Researcher: The target is an anti-sigma factor antagonist from Petrotogaceae: MDFTVDFSEKDSYYLIKVEGEIDAYHSATFKQKVKEKFAEPKFTKFVIDMSAVSYIDSAGLGAVVSLLKEARNLNKELVLAGLQSQVRKIFEMTKLDKIVKIVDTVEEA

The starting antibody Fv, numbered sequentially along each chain, is: VH: QVQLVQSGAEVKKPGSSVKVSCKASGGTFGIYDIHWVRQAPGQGLEWIGRIFPVVGTPNYNQKFKGRATITADKSTSTAYMELSSLRSEDTAVYYCARDDSIDDYYLAYWGQGTLVTVSS VL: QIQLTQSPSSLSASVGDRVTITCSASSSSTSLYWYQQKPGKAPKAWIYYISNLVSGVPSRFSGSGSGTDYTLTISSLQPEDFATYYCQQEGSRTATFGGGTKVEIK

This is the structural model for those sequences.
Amino acid sequence: MDFTVDFSEKDSYYLIKVEGEIDAYHSATFKQKVKEKFAEPKFTKFVIDMSAVSYIDSAGLGAVVSLLKEARNLNKELVLAGLQSQVRKIFEMTKLDKIVKIVDTVEEA
Amino acid sequence: QVQLVQSGAEVKKPGSSVKVSCKASGGTFGIYDIHWVRQAPGQGLEWIGRIFPVVGTPNYNQKFKGRATITADKSTSTAYMELSSLRSEDTAVYYCARDDSIDDYYLAYWGQGTLVTVSS
Amino acid sequence: QIQLTQSPSSLSASVGDRVTITCSASSSSTSLYWYQQKPGKAPKAWIYYISNLVSGVPSRFSGSGSGTDYTLTISSLQPEDFATYYCQQEGSRTATFGGGTKVEIK
């Protein structure tokens, strides 16, 4: 499965579906594509569906933190959804789960 | 500020092993990658591998699989690289380096280097 | 398996010269970096994500890329720029350095 970032507009938020590995190779592309969507005017809420993300490392975590900082500076809300157990454990071990909103499913965002 | 301090120079015989340490200070240890890079005399930089300390799973340059072991100890903020079955061509300066992925990903901080000399 | 080929391996230039060095990769990526190294010193990060200057790097340096070919350019070489420059690319969980380009005084 290749790395993909897909955008869609929902009733009250933008949905960003990410598939693959958010690592040093893909993190710049991931960050750039999400940041471009922060300019969209219709909604302030952005939900990143990570249910198809199988791996994250230091570069991927750094990209998420950078996006969270950017969203906060623009008065946008960023929510992560559907983290696989191994990915969620990394957020818990780094305590990033305390600073970014994480929900079990996109429907709960 | 962030500093990476490596263990001292070593002289080793062929067939033995060496373990180089890299102690990090001035920042959070576990959330940044630690990379190992070597440079033989008069030669270029050669990437050995990396570790994400919070996960503890290393990745290696295929050339060094089976000989290199990279580990990290979060309690001491120290990463290690062990190279076994040493040969004379393993004579090099060994560097550790840390990324700065929260701002932008590149190897922002480098240790002072550890000279490992392999001679009989 | 990423392969990086730098050229030239060395060059001689005078202060004030425009210098261009290249890095050819087996695959294109935005995760391409340049490092400067002076003798006896650890490398320093210089350019990241193809074209962004690390803080403190003089504006005479620039980076660019097209397809799998990447360049580092020094618009007007200064005495402190004599060093070896390495490109580096991140792959999936791995990294590779180019062979380096030594920039020497003429």

Modeller: Every structure and outcome here reflects a computed view of the interface rather than a laboratory measurement.

Researcher: With H: and L: marking the antibody's heavy and light chains, and target residues unprefixed, take D to E at position H:33 plus S to F at position L:29. What happens to binding?

Modeller: Predicted binding decreases. In the starting design, our baseline, H:D33 rests against S58 and hydrogen bonds to it through its own backbone, close to the like-charged D57. L:S29 lies against Y25. Both replacements add bulk, but the variant cannot be placed reliably on the target, so neither can be singled out.

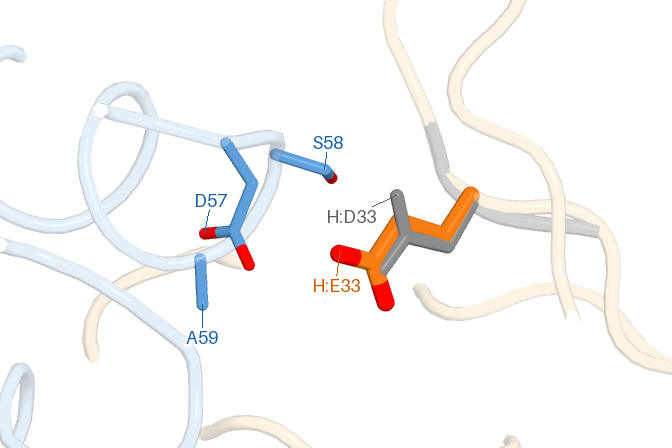
D to E at position H:33 is overlaid on the baseline pose, with the old side chain gray, the new one orange, and target residues D57, S58 and A59 blue. These views use one predicted model apiece and draw its polar contacts as dashes; the text follows the consensus of the predictions, so the two can differ.

Researcher: How would you describe the impact of G to Q at position L:91?

Modeller: Negative, the prediction suggests. This CDR-L3 glycine only grazes Y25. The loop may need its small size or flexibility, though the variant has no dependable bound structure to confirm that.

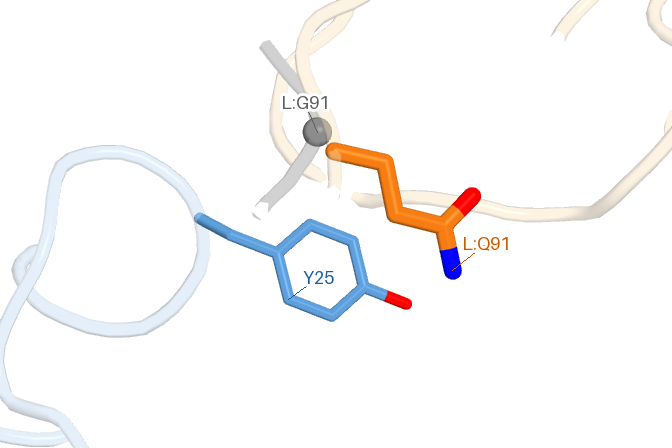
G to Q at position L:91 is shown with target Y25.

Researcher: Does S to K at position L:31 improve affinity?

Modeller: No, predicted affinity drops. This CDR-L1 serine hydrogen bonds to the backbone of A24 and Y25 in a target loop. Lysine is probably too long to do the same, but how this variant sits is uncertain.

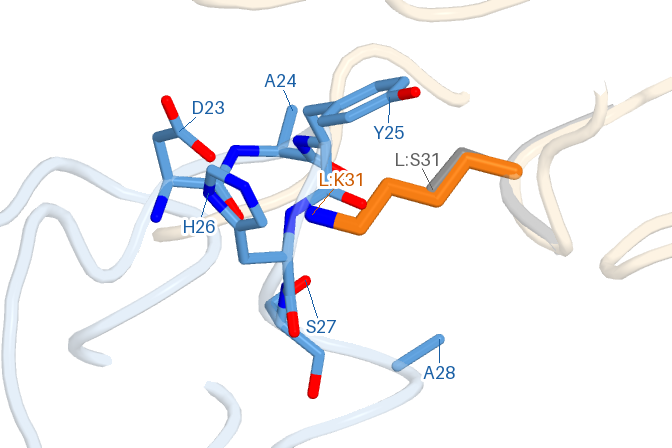
S to K at position L:31 is overlaid on the baseline pose beside target residues D23 through A28.

Researcher: What happens with S to R at position L:92?

Modeller: Predicted binding increases greatly, and this becomes the baseline. In CDR-L3, serine's hydrogen bond to E21 gives way to a salt bridge, so a long, positive side chain appears to suit this acidic loop. Elsewhere, the backbone of H:D103 gains a hydrogen bond to K31, and H:D33 no longer sits close to D57. The contact of H:F52 with I90 and the bond from H:D99 to S58 are lost.

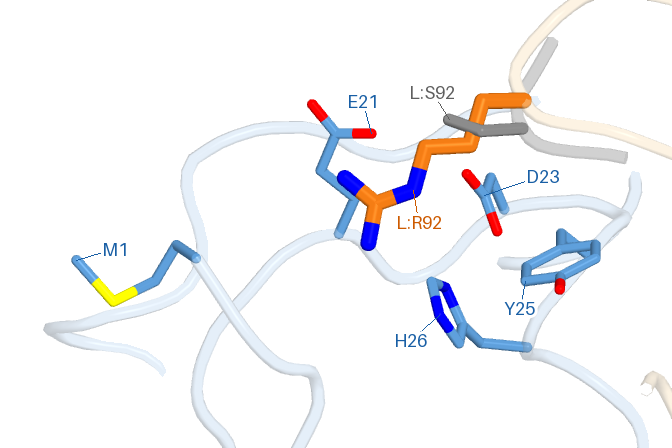
S to R at position L:92 is shown with target E21, D23, Y25 and H26.

Researcher: What is the impact of D to E at position H:103?

Modeller: Positive, as modelled, so it joins L:R92 in the baseline. This CDR-H3 residue keeps its backbone bond to K31 and adds a salt bridge with K69, plausibly because glutamate reaches one carbon farther. H:D99 also regains its bond to S58, and H:S101 bonds to the backbone of that same serine.

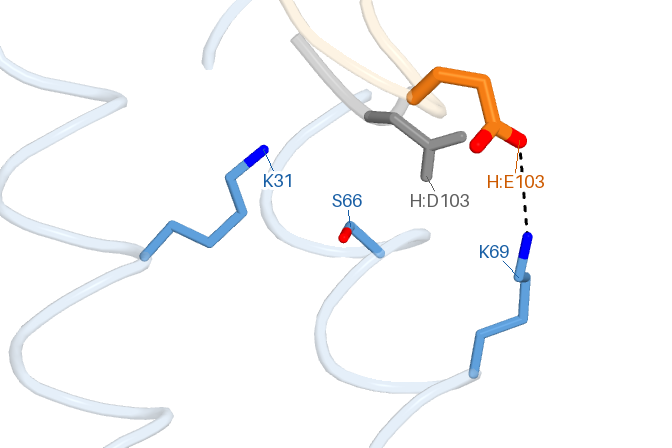
D to E at position H:103 is shown with target K31, S66 and K69.

Researcher: Could you tell me whether G to K at position L:91 improves affinity?

Modeller: No, computed affinity drops sharply. Lysine packs against Y25, which glycine hardly reaches, and L:Y49 gains a hydrogen bond to S27. However, the neighbouring L:R92 loses its salt bridge with E21. Since glutamine also fares worse here, I infer that a long side chain disturbs the way this loop sits.

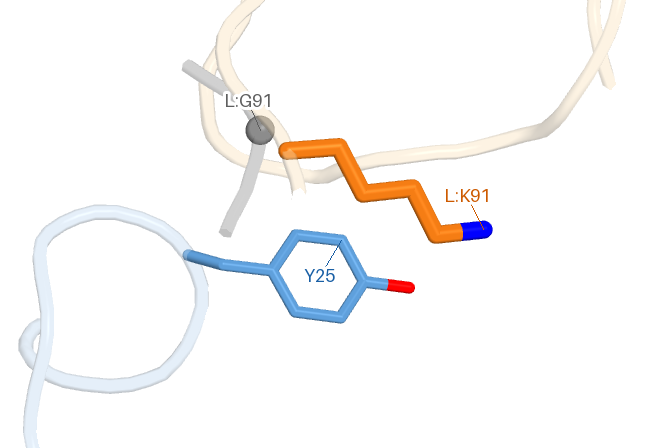
G to K at position L:91 appears beside target Y25.

Researcher: Suppose we introduce V to I at position H:54. What happens to binding?

Modeller: It is predicted to decrease. Either residue at this CDR-H2 position lies against M93 and T94 on a target helix. The extra carbon may fit less comfortably, but the contacts do not explain the difference.

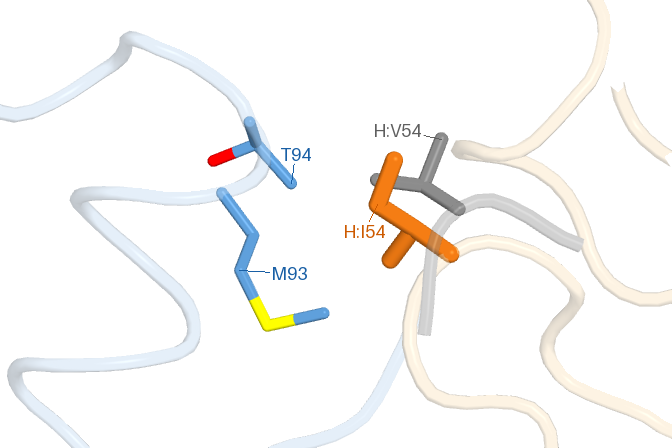
V to I at position H:54 is shown with target M93 and T94.

Researcher: How would you describe the effect of S to F at position L:31?

Modeller: Negative, according to the prediction. Phenylalanine lies against Y25 and A28, but has no hydroxyl to hydrogen bond with the backbone of A24 and Y25. As with lysine, the likely cost is giving up a small polar group that fits close to the loop.

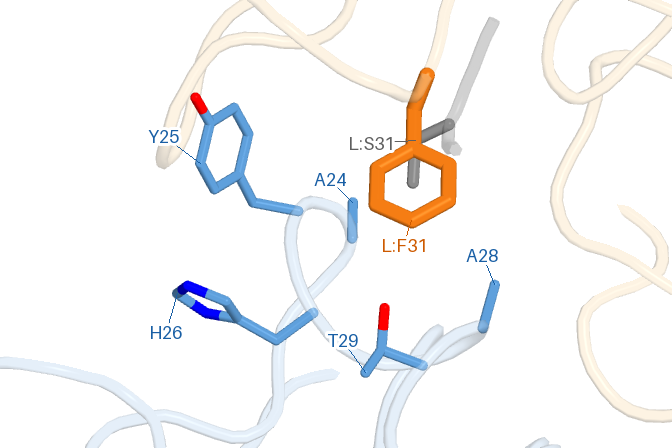
S to F at position L:31 is shown with target residues including A24, Y25 and A28.

Researcher: Does S to H at position H:101 raise affinity?

Modeller: No, modelled affinity falls. This CDR-H3 serine hydrogen bonds to both the backbone and the side chain of S58, whereas histidine makes no lasting contact with the target. H:D33 and H:D99 each lose a contact with S58 too, suggesting that the ring is too large for this polar cluster.

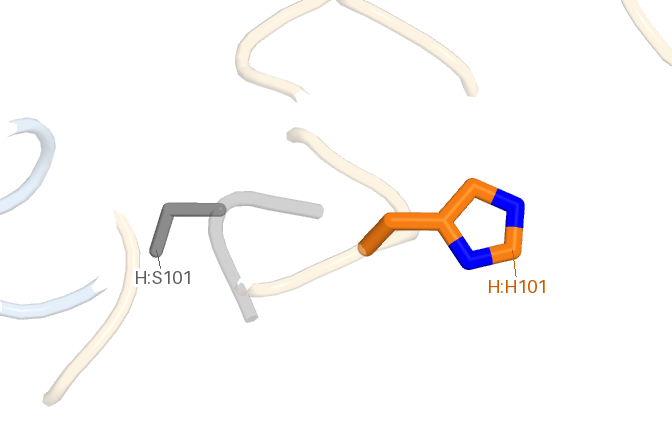
S to H at position H:101 is shown with the baseline binder overlaid on the variant's pose and no target residue near enough to draw.

Researcher: What happens when P to A at position H:58 comes with E to Y at position H:103?

Modeller: Predicted binding increases, and both replacements enter the baseline. Neither proline nor alanine at H:58, in CDR-H2, touches the target consistently. H:Y103 keeps the backbone bond to K31 but gives up the K69 salt bridge. Meanwhile, H:I31 trades its backbone bond to S58 for packing, and H:D33 loses its contacts there. These changes do not explain the gain, and neither replacement can take the credit alone.

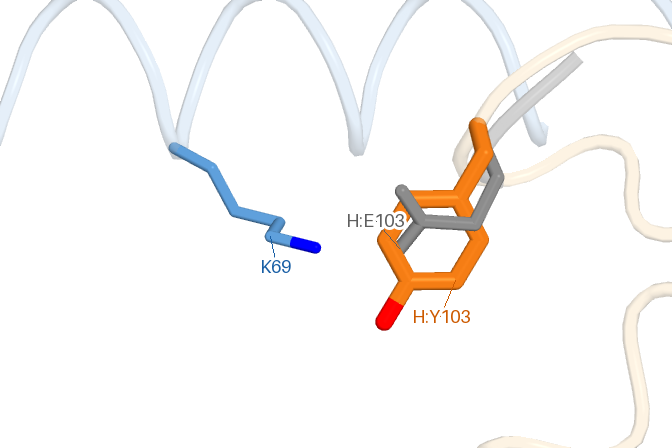
E to Y at position H:103 is shown with target K69.

Researcher: What is the impact of V to Y at position H:55 together with Y to E at position L:49?

Modeller: Strongly negative, as computed. H:Y55 retains valine's contact with I90 and reaches Q86. In CDR-L2, L:E49 stays against A28 and adds a salt bridge with K31. Although hydrogen bonds also appear elsewhere, H:I31 loses its packing against S58 and L61, H:F52 leaves T94, and H:D33 again approaches the like-charged D57. Those costs may outweigh the additions, but the two replacements cannot be judged separately.

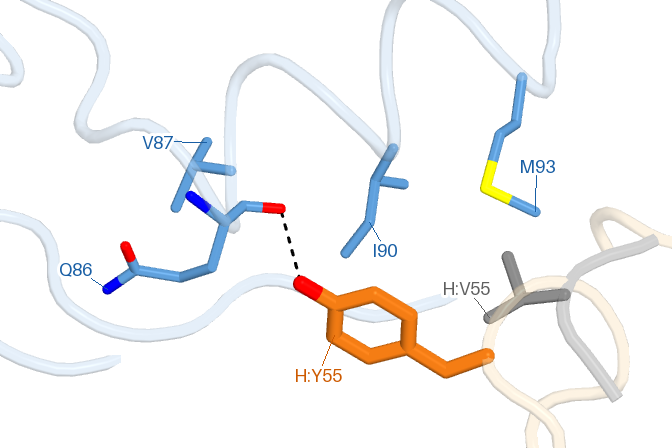
V to Y at position H:55 is shown with target Q86, V87, I90 and M93.

Researcher: Would G to N at position H:30 improve affinity?

Modeller: No, affinity is expected to drop. This CDR-H1 glycine has no stable target contact, while asparagine hydrogen bonds to the backbone of T94. H:I31 and H:D33 regain backbone bonds to S58, but H:I31 stops packing there and H:F52 loses T94. The new bonds may come at the price of more useful packing.

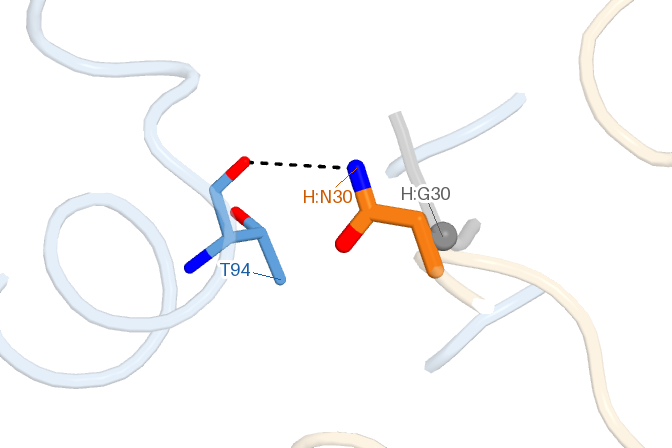
G to N at position H:30 appears beside target T94.

Researcher: What does Y to M at position H:32 do to binding?

Modeller: Binding decreases in the prediction. Both residues merely brush S58, so the effect is probably indirect, perhaps because the ring supports CDR-H1. H:I31 stops packing against S58, and H:S101 loses its bond to that residue's backbone. Backbone bonds from H:I31 and H:D33 to S58 and a salt bridge from L:R92 to E21 appear, apparently without compensating.

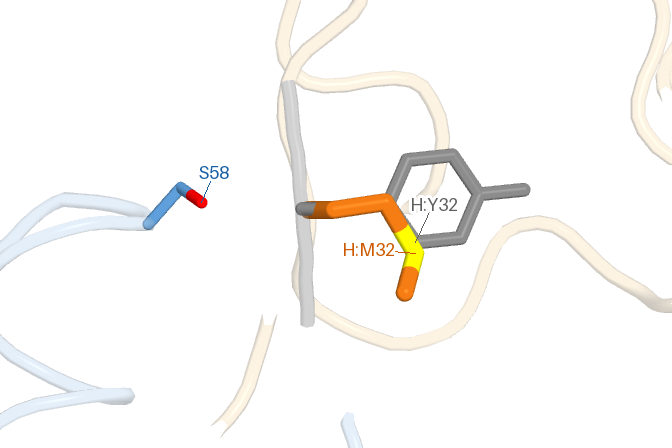
Y to M at position H:32 is shown with target S58.

Researcher: How would you rate I to Y at position H:31 combined with Y to R at position H:105?

Modeller: The predicted impact is strongly negative. H:I31 nestles against S58, L61 and L96, while tyrosine keeps only L96 and adds T94. In CDR-H3, H:Y105 covers A24 and A59, while arginine keeps A59 and hydrogen bonds to S58. L:R92 gains salt bridges with E21 and D23, but H:S101 loses its bond to the S58 backbone, and H:Y103 and H:D104 both release K31. The pair seems to unsettle CDR-H3, though either replacement could be responsible.

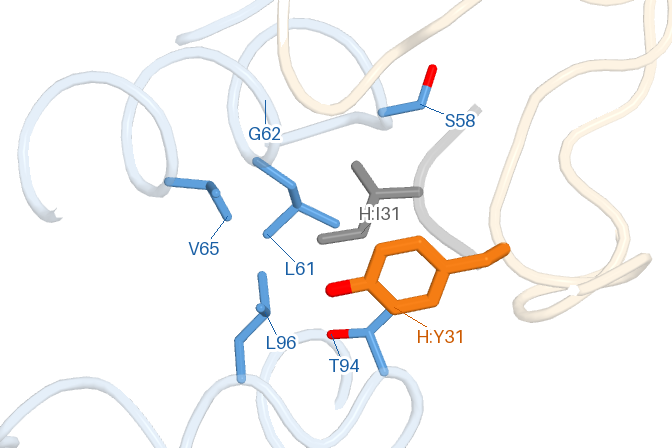
I to Y at position H:31 is shown with target residues including S58, L61, T94 and L96.

Researcher: Is affinity improved by S to L at position L:31?

Modeller: No, predicted affinity declines. Leucine touches A24 and Y25 but cannot supply serine's hydrogen bonds. L:S28 also loses its backbone bond to Y25 and H:Y105 leaves A24, although the heavy chain gains bonds to S58. Lysine, phenylalanine and leucine all point toward a need for a small hydrogen-bonding residue here.

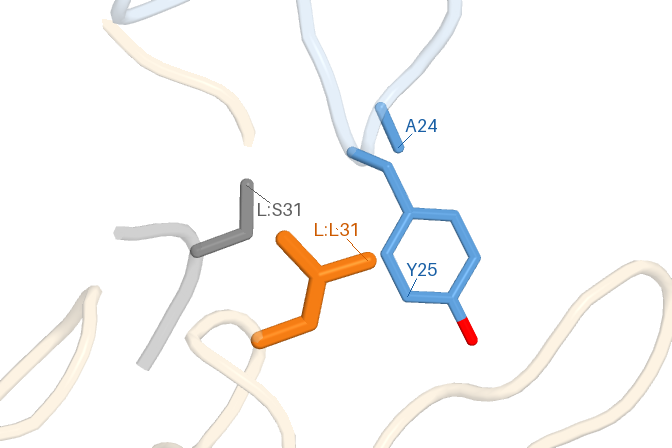
S to L at position L:31 is shown with target A24 and Y25.

Researcher: Which design ranks best overall?

Modeller: The one carrying S to R at position L:92, P to A at position H:58 and, by way of glutamate, D to Y at position H:103. It is predicted to bind far better than the start, and its interface is modelled with confidence: VH: QVQLVQSGAEVKKPGSSVKVSCKASGGTFGIYDIHWVRQAPGQGLEWIGRIFPVVGTANYNQKFKGRATITADKSTSTAYMELSSLRSEDTAVYYCARDDSIYDYYLAYWGQGTLVTVSS VL: QIQLTQSPSSLSASVGDRVTITCSASSSSTSLYWYQQKPGKAPKAWIYYISNLVSGVPSRFSGSGSGTDYTLTISSLQPEDFATYYCQQEGRRTATFGGGTKVEIK

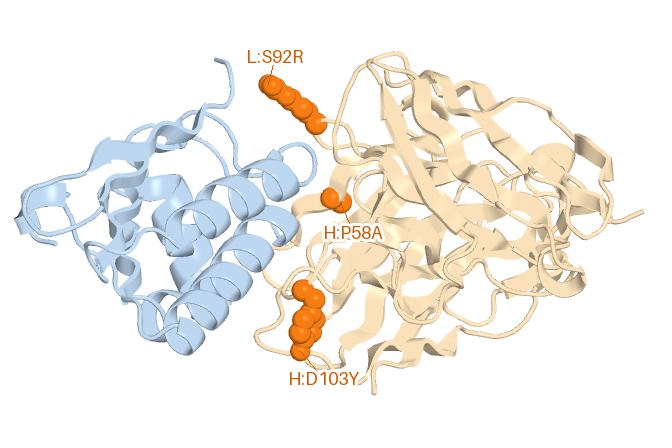
The final complex has the target in pale blue and the binder in pale orange, with side chains that differ from the start as orange spheres.

Researcher: What does this target want from a binder?

Modeller: Along the stretch from E21 to H26, the predictions favor positive charge and close hydrogen bonding. Arginine at L:92 gives the largest predicted gain. In the final design it lies against Y25 and bonds to H26, while L:R93 makes the salt bridges with E21 and D23. Nearby, serine is preferred at L:31 and glycine at L:91.

On the helical surface around L61, V65, I90, M93 and T94, they favor hydrophobic packing from H:I31, H:F52, H:V54, H:V55 and H:I102. CDR-H3 also supplies a small serine at H:101 for S58, an acid at H:104 for K31 and an aromatic ring at H:105 over A24 and A59. H:A58 and H:Y103 are supported only as a pair.

The predictions argue against enlarging L:31, L:91, H:30, H:54 or H:101, against methionine at H:32, and against adding a salt bridge or hydrogen bond at the expense of existing packing.